Fitting a nanobody to the strand edges of TonB

A stretch of exposed protein backbone offers hydrogen bonds, but water already satisfies them, so a binder has to hold its own backbone in register while accommodating the mixed side chains on either side. That is the problem at this site on TonB from Gammaproteobacteria, where a strand and a neighboring loop present hydrophobic, polar and charged groups close together. All the structures and binding outcomes here come from computation, and none has been measured experimentally.

The target sequence is: MKNNNTAPARTAPSTSTAAAKPTVTAPSGPRAISRVQPSYPARAQALRIEGTVRVKFDVSPDGRIDNLQILSAQPANMFEREVKSAMRRWRYEQGRPGTGVTMTIKFRLNGVEIN

The starting nanobody is: QVQLQESGGGLVQAGGSLRLSCAASGSTSNINIMGWYRQAPGKEREFVAGIARNRFINYADSVKGRFTISRDNAKNTVYLQMNSLKPEDTAVYYCAVALGTNGNTIHIDERNFNYWGQGTQVTVSS

This is the structural model for those sequences.
Amino acid sequence: MKNNNTAPARTAPSTSTAAAKPTVTAPSGPRAISRVQPSYPARAQALRIEGTVRVKFDVSPDGRIDNLQILSAQPANMFEREVKSAMRRWRYEQGRPGTGVTMTIKFRLNGVEIN
Amino acid sequence: QVQLQESGGGLVQAGGSLRLSCAASGSTSNINIMGWYRQAPGKEREFVAGIARNRFINYADSVKGRFTISRDNAKNTVYLQMNSLKPEDTAVYYCAVALGTNGNTIHIDERNFNYWGQGTQVTVSS
Repeated sequence: MKNNNTAPARTAPSTSTAAAKPTVTAPSGPRAISRVQPSYPARAQALRIEGTVRVKFDVSPDGRIDNLQILSAQPANMFEREVKSAMRRWRYEQGRPGTGVTMTIKFRLNGVEIN
Repeated sequence: QVQLQESGGGLVQAGGSLRLSCAASGSTSNINIMGWYRQAPGKEREFVAGIARNRFINYADSVKGRFTISRDNAKNTVYLQMNSLKPEDTAVYYCAVALGTNGNTIHIDERNFNYWGQGTQVTVSS
């Protein structure tokens, strides 16, 4: 006896609301799924150097980062490599591409922060 | 089993501040990420901020510069200091935790969070 009161989905009678819903303003930009932490460079950690890197990038339709640019780095030539390495492993929601996303990555001795 | 209890919500005028707290109890030894999500009426739940055990921190763009997340690992408690509040910050705020070993990845997709609080209302009047 397979009493399946799990009405399969109550296959919804709901005809999709054909009236487009142009008033729904979900955030339209890229939506991150996961972000890998940039490693603290060993030299910077040993010297207790903190820093800030500003980046600009695009999000492709497959949810990966493209066209990553370092907008500024203070100090220069200290944190950029680790930022690039981590961001190659960031993942965004597929189908929500965007261009010109900017972010600031702060390297503090007590933790890395992404804004 | 992990239980989460949020506190600190309320009504505040635009420009004001609130501090949310969320304490985890139960089997808390494997908590890695503690975070905050919010859901306004008629909108989907959205990520606000997350903090890993090693204090790797992420903020949503809409709150950066105004909100500060922190945690006390000994108390298994996460805090959200919300400054310069705007009417669009009005929402139910949910605490969430993700289990796992120490990792260098913050999961922002809500499907990766294992336990959720009941929510606390934040209302920002004009």

Numbering runs sequentially along each chain, without an antibody scheme. In the starting model, the nanobody's CDR2 pairs its backbone with target Val112 and Ile114, while CDR3 does the same with target Ile33, Arg35 and Gln37. Each variant is compared with the parent sequence, meaning the best design so far. Replacements are always in the nanobody, and TonB residues are labelled as the target's.

D109A changes a CDR3 aspartate that lies against target Ile33 and shares a backbone hydrogen bond with it. The calculation strongly disfavors the variant and cannot place it reliably. Alanine keeps the same backbone groups, so the side chain probably contributes something, perhaps by shaping the loop or complementing this arginine-bearing stretch of the target.

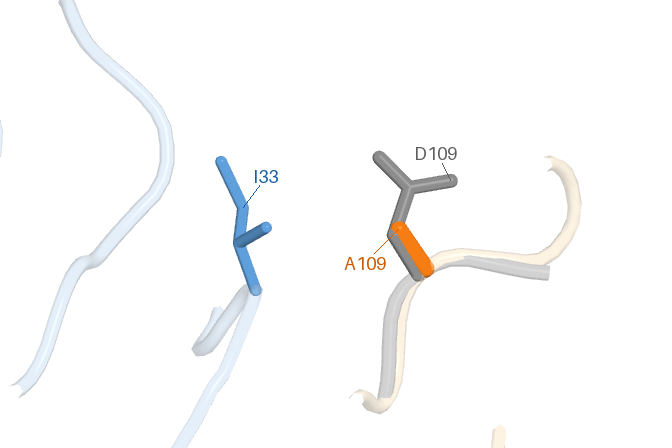
D109A laid onto the parent pose beside target Ile33, with the old side chain gray, the new one orange and target residues blue. Only one of the repeated predictions is pictured each time, with dashes for its possible hydrogen bonds; the discussion ignores those that don't recur across predictions.

R55G removes a CDR2 side chain that only grazes target Asn110, Gly111 and Val112. Predicted affinity falls. Glycine keeps the same marginal contacts, so these do not explain the result, although added flexibility next to the paired strand could be a cost.

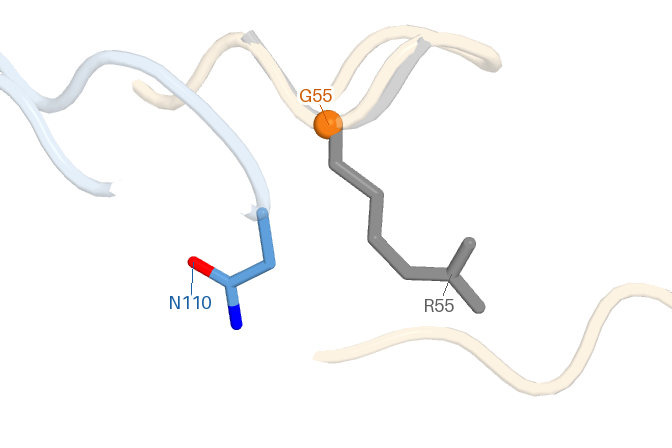
R55G near target Asn110.

Phe56 rests on target Val36, Gln37, Pro38, Val112 and Ile114, bridging both segments of the site. With F56L, the nanobody is expected to be a much weaker binder, and no dependable complex emerges. Leucine is hydrophobic too, but its branched tip probably cannot cover the surface that a flat ring does.

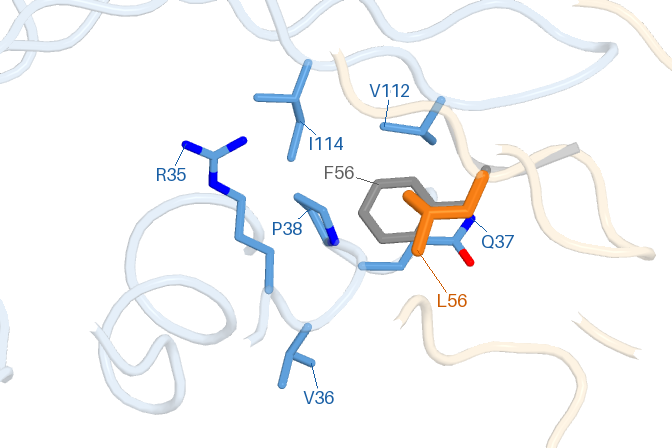
F56L overlaid on the parent pose among target Arg35, Val36, Gln37, Pro38, Val112 and Ile114.

F56N puts a small amide in place of the same bridging ring. The replacement is predicted to be very harmful, leaving the binding orientation uncertain. An amide among valine, proline and isoleucine side chains would likely give up its water with little in return.

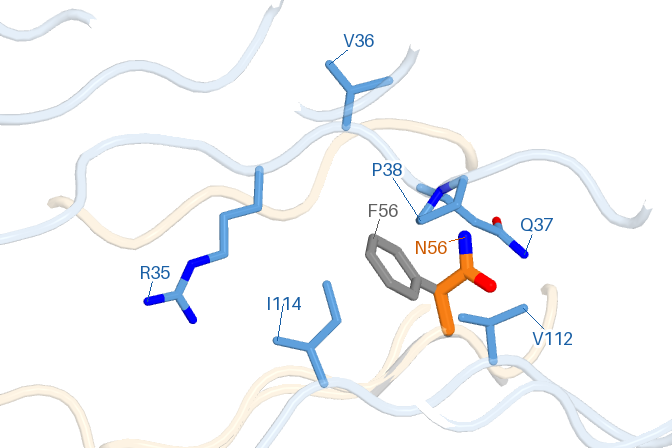
F56N overlaid on the parent pose, facing target Val36, Pro38, Val112, Ile114 and their neighbors.

In CDR3, Ile108 contacts target Ala32 and Arg35 and pairs its backbone with target Ile33. I108W is heavily disfavored, and the calculation finds no convincing arrangement of the two proteins. The rigid indole may be too bulky to sit here with the backbone in register.

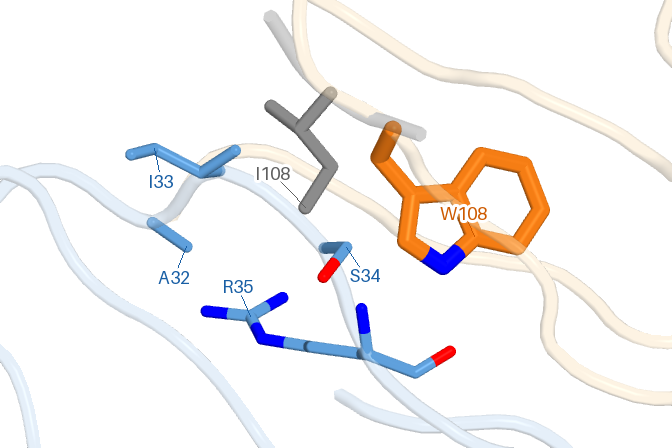
I108W laid onto the parent pose beside target Ala32, Ile33, Ser34 and Arg35.

N58S shortens the CDR2 asparagine that hydrogen-bonds to target Arg35. The modelled interface deteriorates sharply. Serine still bonds to that arginine, but the nanobody shifts its position. Possibly the shorter side chain can reach its partner only at the expense of the fit elsewhere.

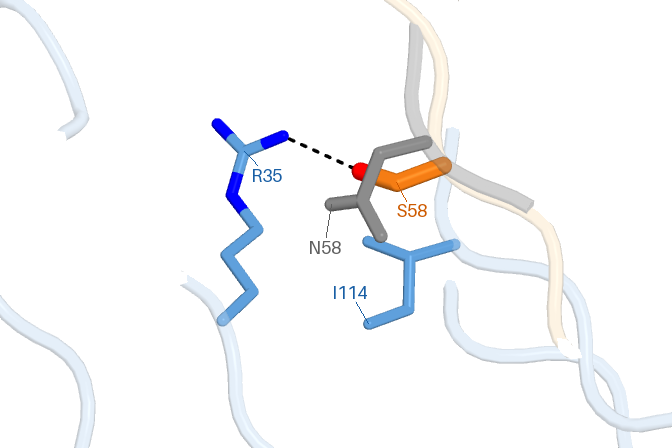
N58S with target Arg35 and Ile114.

Ile57 supplies backbone hydrogen bonds to target Val112 and Ile114, while its side chain leans on target Glu113. On making I57W, predicted affinity drops steeply, and the placement becomes unreliable. A broad, stiff ring system may be hard to fit over the paired strands, and it offers no countercharge to the glutamate.

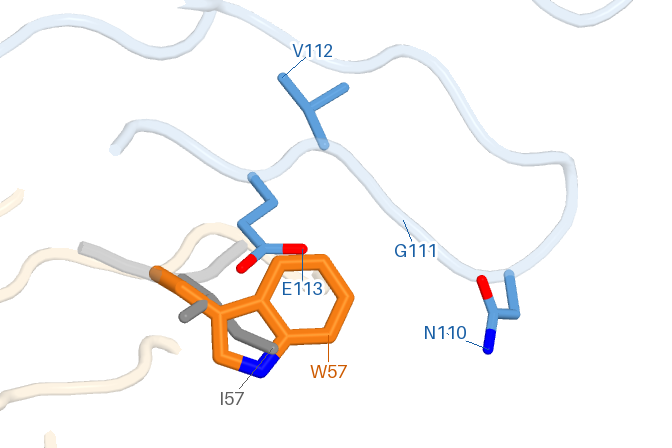
I57W alongside target Asn110, Gly111, Val112 and Glu113.

Y59H puts a smaller ring where tyrosine covers target Glu113 and Asn115 and pairs its backbone with target Ile114. The variant is expected to be a weaker binder. Histidine makes only glancing contact with these residues and target Arg35, and the backbone bond is gone. The tyrosine's fit appears to help hold this end of the pairing closed.

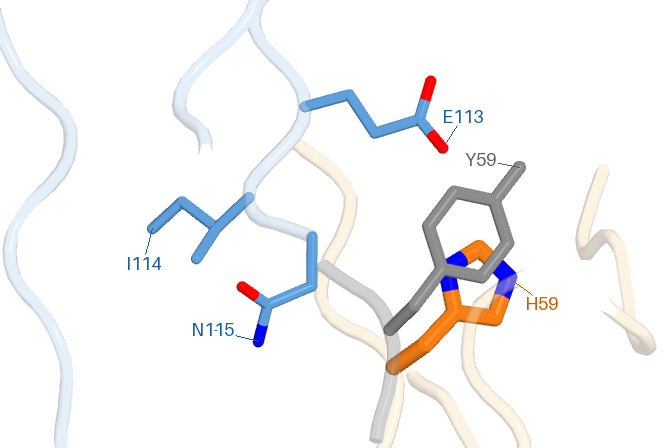
Y59H beside target Glu113, Ile114 and Asn115.

Asn54 hydrogen-bonds to target Gln37, and N54L exchanges its amide for a hydrocarbon group of similar size. This is predicted to be highly harmful. The nanobody moves, leaving leucine just brushing target Gln37, Asn110 and Gly111, while Phe56 picks up target Arg35. The lost hydrogen bond is a plausible cause, since leucine has no polar group to offer these neighbors.

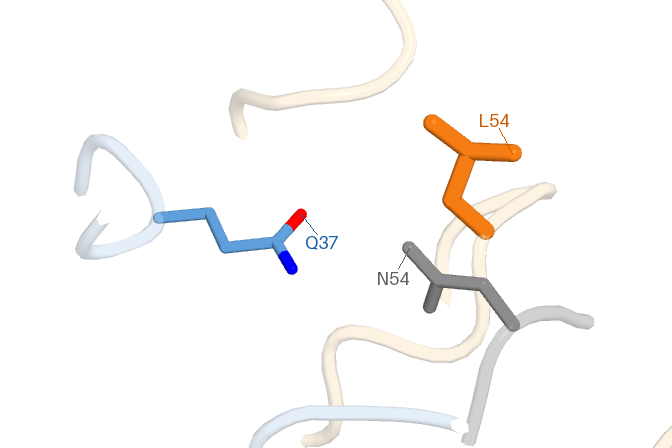
N54L next to target Gln37.

N58K replaces the hydrogen-bonding partner of target Arg35 with lysine. The calculation disfavors it by a wide margin and yields no trustworthy complex. A long, positive side chain would probably be repelled by the arginine. Taken with the serine result, this suggests that both length and charge matter here.

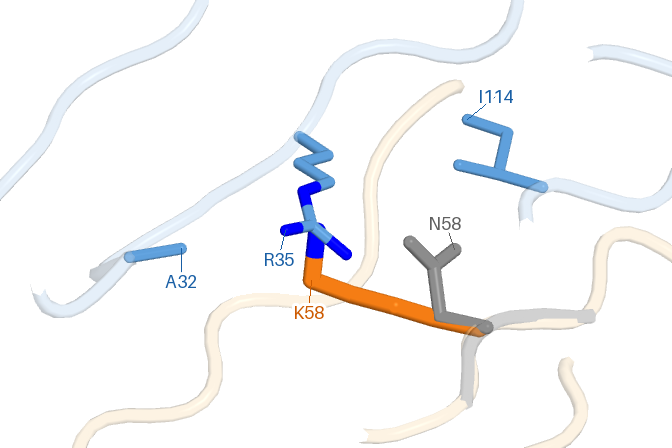
N58K overlaid on the parent pose near target Ala32, Arg35 and Ile114.

F56M offers a flexible hydrophobic chain to the patch around target Val36, Pro38, Val112 and Ile114, where the phenyl ring sits. Predicted affinity falls a long way, with no well-defined binding mode. As with leucine, hydrophobicity alone seems insufficient without the ring's shape.

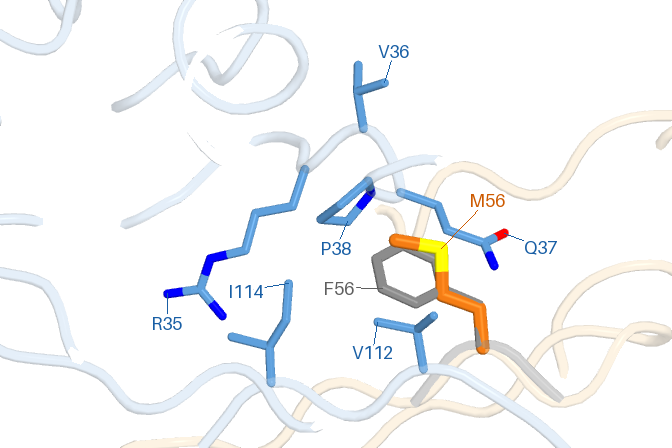
F56M laid onto the parent pose among target Arg35 to Pro38, Val112 and Ile114.

Y59W enlarges the ring that lies over target Glu113 and Asn115, at the position whose backbone pairs with target Ile114. The modelled interface deteriorates greatly. Tryptophan keeps contact with target Asn115 and forms hydrogen bonds to target Glu113 and, through its backbone, target Arg35. However, the pose changes, the pairing with target Ile114 disappears, and Ile108 takes over from Asp109 in packing against target Ile33. Both tryptophan and histidine lose that backbone bond, which suggests that new contacts are a poor trade for strand register.

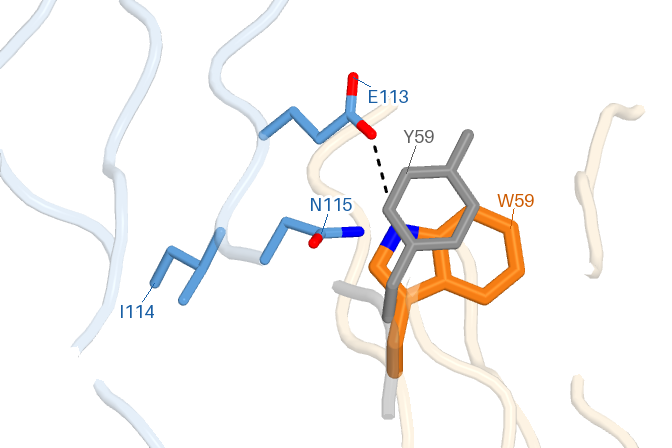
Y59W with target Glu113, Ile114 and Asn115.

I108D introduces a carboxylate where isoleucine contacts target Ala32 and Arg35 and bonds through its backbone to target Ile33. The calculation favors this variant, and it becomes the parent sequence. Aspartate touches target Arg31, Ala32 and Arg35 only lightly, and the nanobody resettles. Phe56 gains target Arg35, while Asp61 and Lys64 hydrogen-bond to target Asn115 and Thr104, respectively. The bonds from Asn54 to target Gln37 and Asn58 to target Arg35 are lost, as is the packing of Tyr59 on target Glu113. These exchanges do not clearly explain the gain, but a compact negative group near the arginines may be electrostatically useful even without a salt bridge.

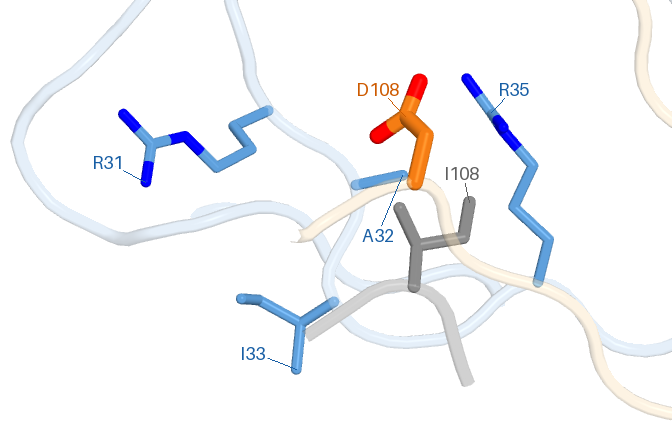
I108D near target Arg31, Ala32, Ile33 and Arg35.

In this parent, Thr105 of CDR3 sits against target Arg35 and Val36. T105S, which removes just a methyl group, is expected to give a far weaker binder, and its position on the target is left unresolved. The methyl may provide packing, and threonine's branching may also favor the extended backbone needed here.

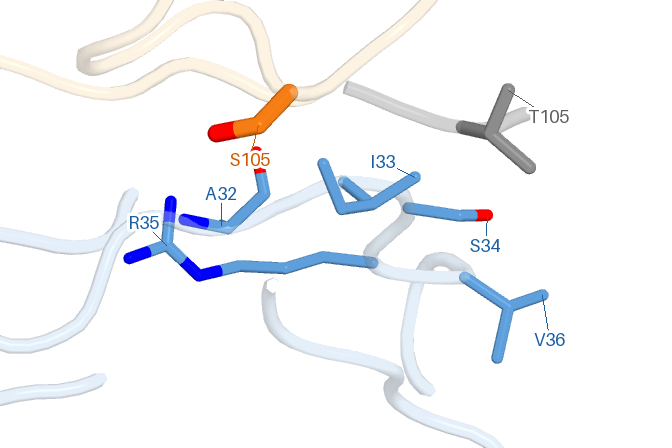
T105S overlaid on the parent pose along target Ala32 to Val36.

F56S strips away the ring that now touches target Arg35 as well as Val36, Gln37, Pro38, Val112 and Ile114. The replacement is predicted to be severely harmful, and the model settles on no credible docking. Serine would presumably leave the hydrophobic patch largely uncovered.

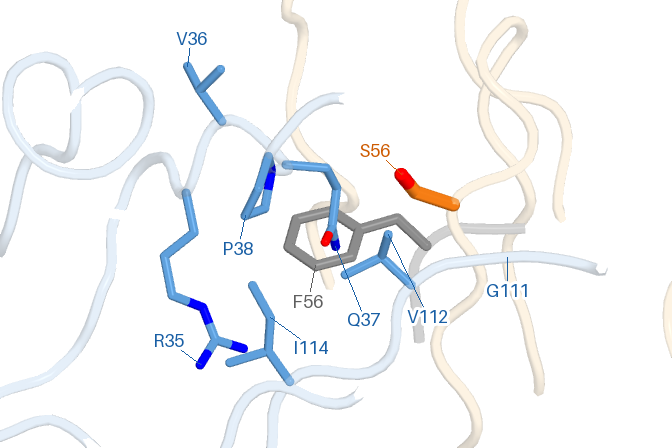
F56S among target Arg35 to Pro38, Gly111, Val112 and Ile114.

Arg111 in CDR3 forms a salt bridge with target Glu93 but also sits near the like charge of target Arg31. R111Q neutralizes it. Predicted affinity falls sharply, and the complex is no longer modelled with any certainty. The salt bridge is apparently worth more than relief from the repulsion.

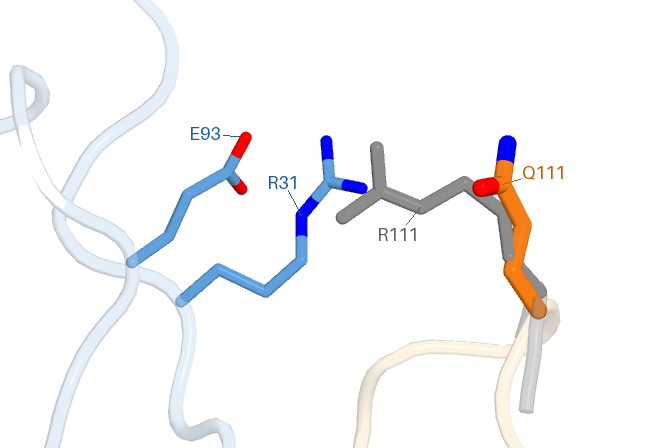
R111Q laid onto the parent pose with target Arg31 and Glu93.

F56Y adds a hydroxyl to the ring that spans target Arg35 to Pro38, Val112 and Ile114. The variant is strongly disfavored and cannot be positioned reliably. There may be no room or bonding partner for the hydroxyl. With smaller, more flexible and polar replacements also faring poorly, the patch appears closely matched to phenylalanine.

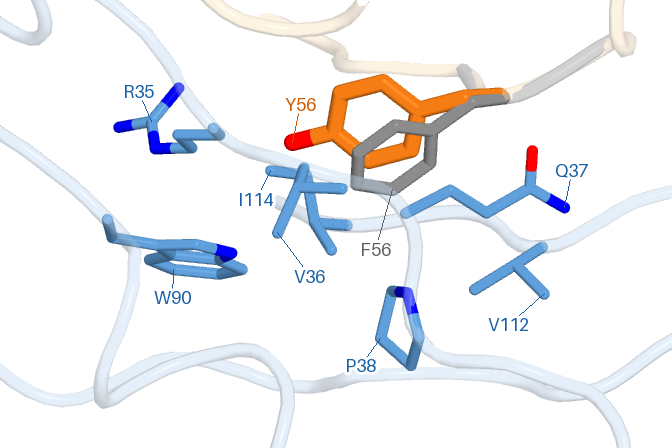
F56Y overlaid on the parent pose among target Arg35 to Pro38, Trp90, Val112 and Ile114.

I57R places a long, positive side chain where isoleucine leans on target Glu113 and pairs its backbone with target Val112 and Ile114. The modelled interface improves, and the replacement is kept. Arginine preserves the pairing, lies along target Gly111 and Glu113, and forms a salt bridge with the glutamate. It also hydrogen-bonds to the side chain of target Asn110 and the backbones of target Asn110 and Gly111. Elsewhere, Asn54 regains target Gln37 and Ile106 packs against target Ile114, while the contacts that Phe56, Asp61 and Lys64 acquired with I108D disappear. Unlike tryptophan, arginine combines a pliable stem with a charged tip, which probably suits this polar face of the strand.

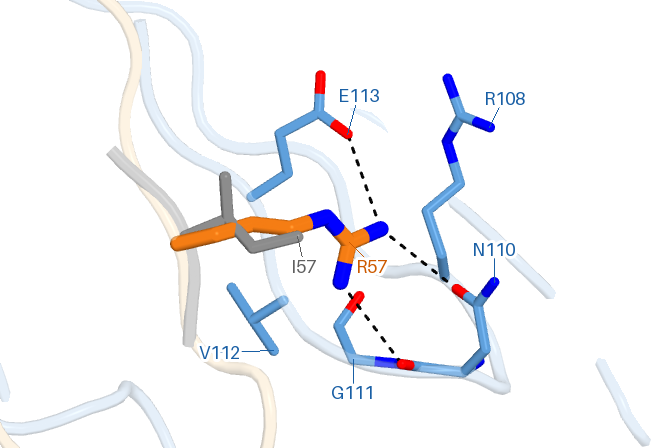
I57R with target Arg108, Asn110, Gly111, Val112 and Glu113, the old binder being laid onto the new pose.

The best design overall is I57R/I108D, which is expected to be a much stronger binder than the starting nanobody and has a confidently modelled interface. Its sequence is: QVQLQESGGGLVQAGGSLRLSCAASGSTSNINIMGWYRQAPGKEREFVAGIARNRFRNYADSVKGRFTISRDNAKNTVYLQMNSLKPEDTAVYYCAVALGTNGNTIHDDERNFNYWGQGTQVTVSS

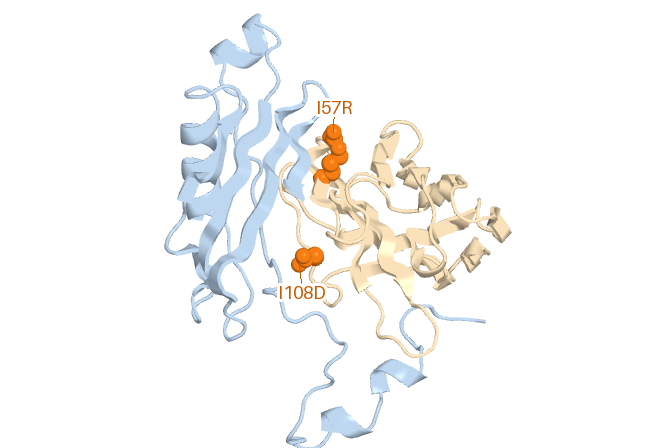
The final complex, with the target pale blue, the nanobody pale orange and the side chains changed by I57R/I108D as orange spheres.

For this target, the predictions favor backbone pairing along both segments: nanobody positions 57 and 59 against target Val112 and Ile114, and positions 104 and 106 against target Gln37 and Arg35. Between the segments they favor phenylalanine at 56 over every alternative tried. Around that ring, the preferred side chains are asparagine at 54 for target Gln37, asparagine at 58, tyrosine at 59 over target Glu113, and threonine at 105 against target Arg35 and Val36. Arginine is preferred to glycine at 55 despite its slight contact.

The calculations also favor complementary charge. Arg57 meets target Glu113, and Arg111 meets target Glu93. Small acidic residues suit positions 108 and 109: in the final model, Asp108 hydrogen-bonds to the backbone of target Ala32, and Asp109 forms a salt bridge with target Arg31. The predictions argue against tryptophan at 57, 59 or 108, lysine at 58 beside target Arg35, and trimming side chains that appear to hold the paired backbones in place.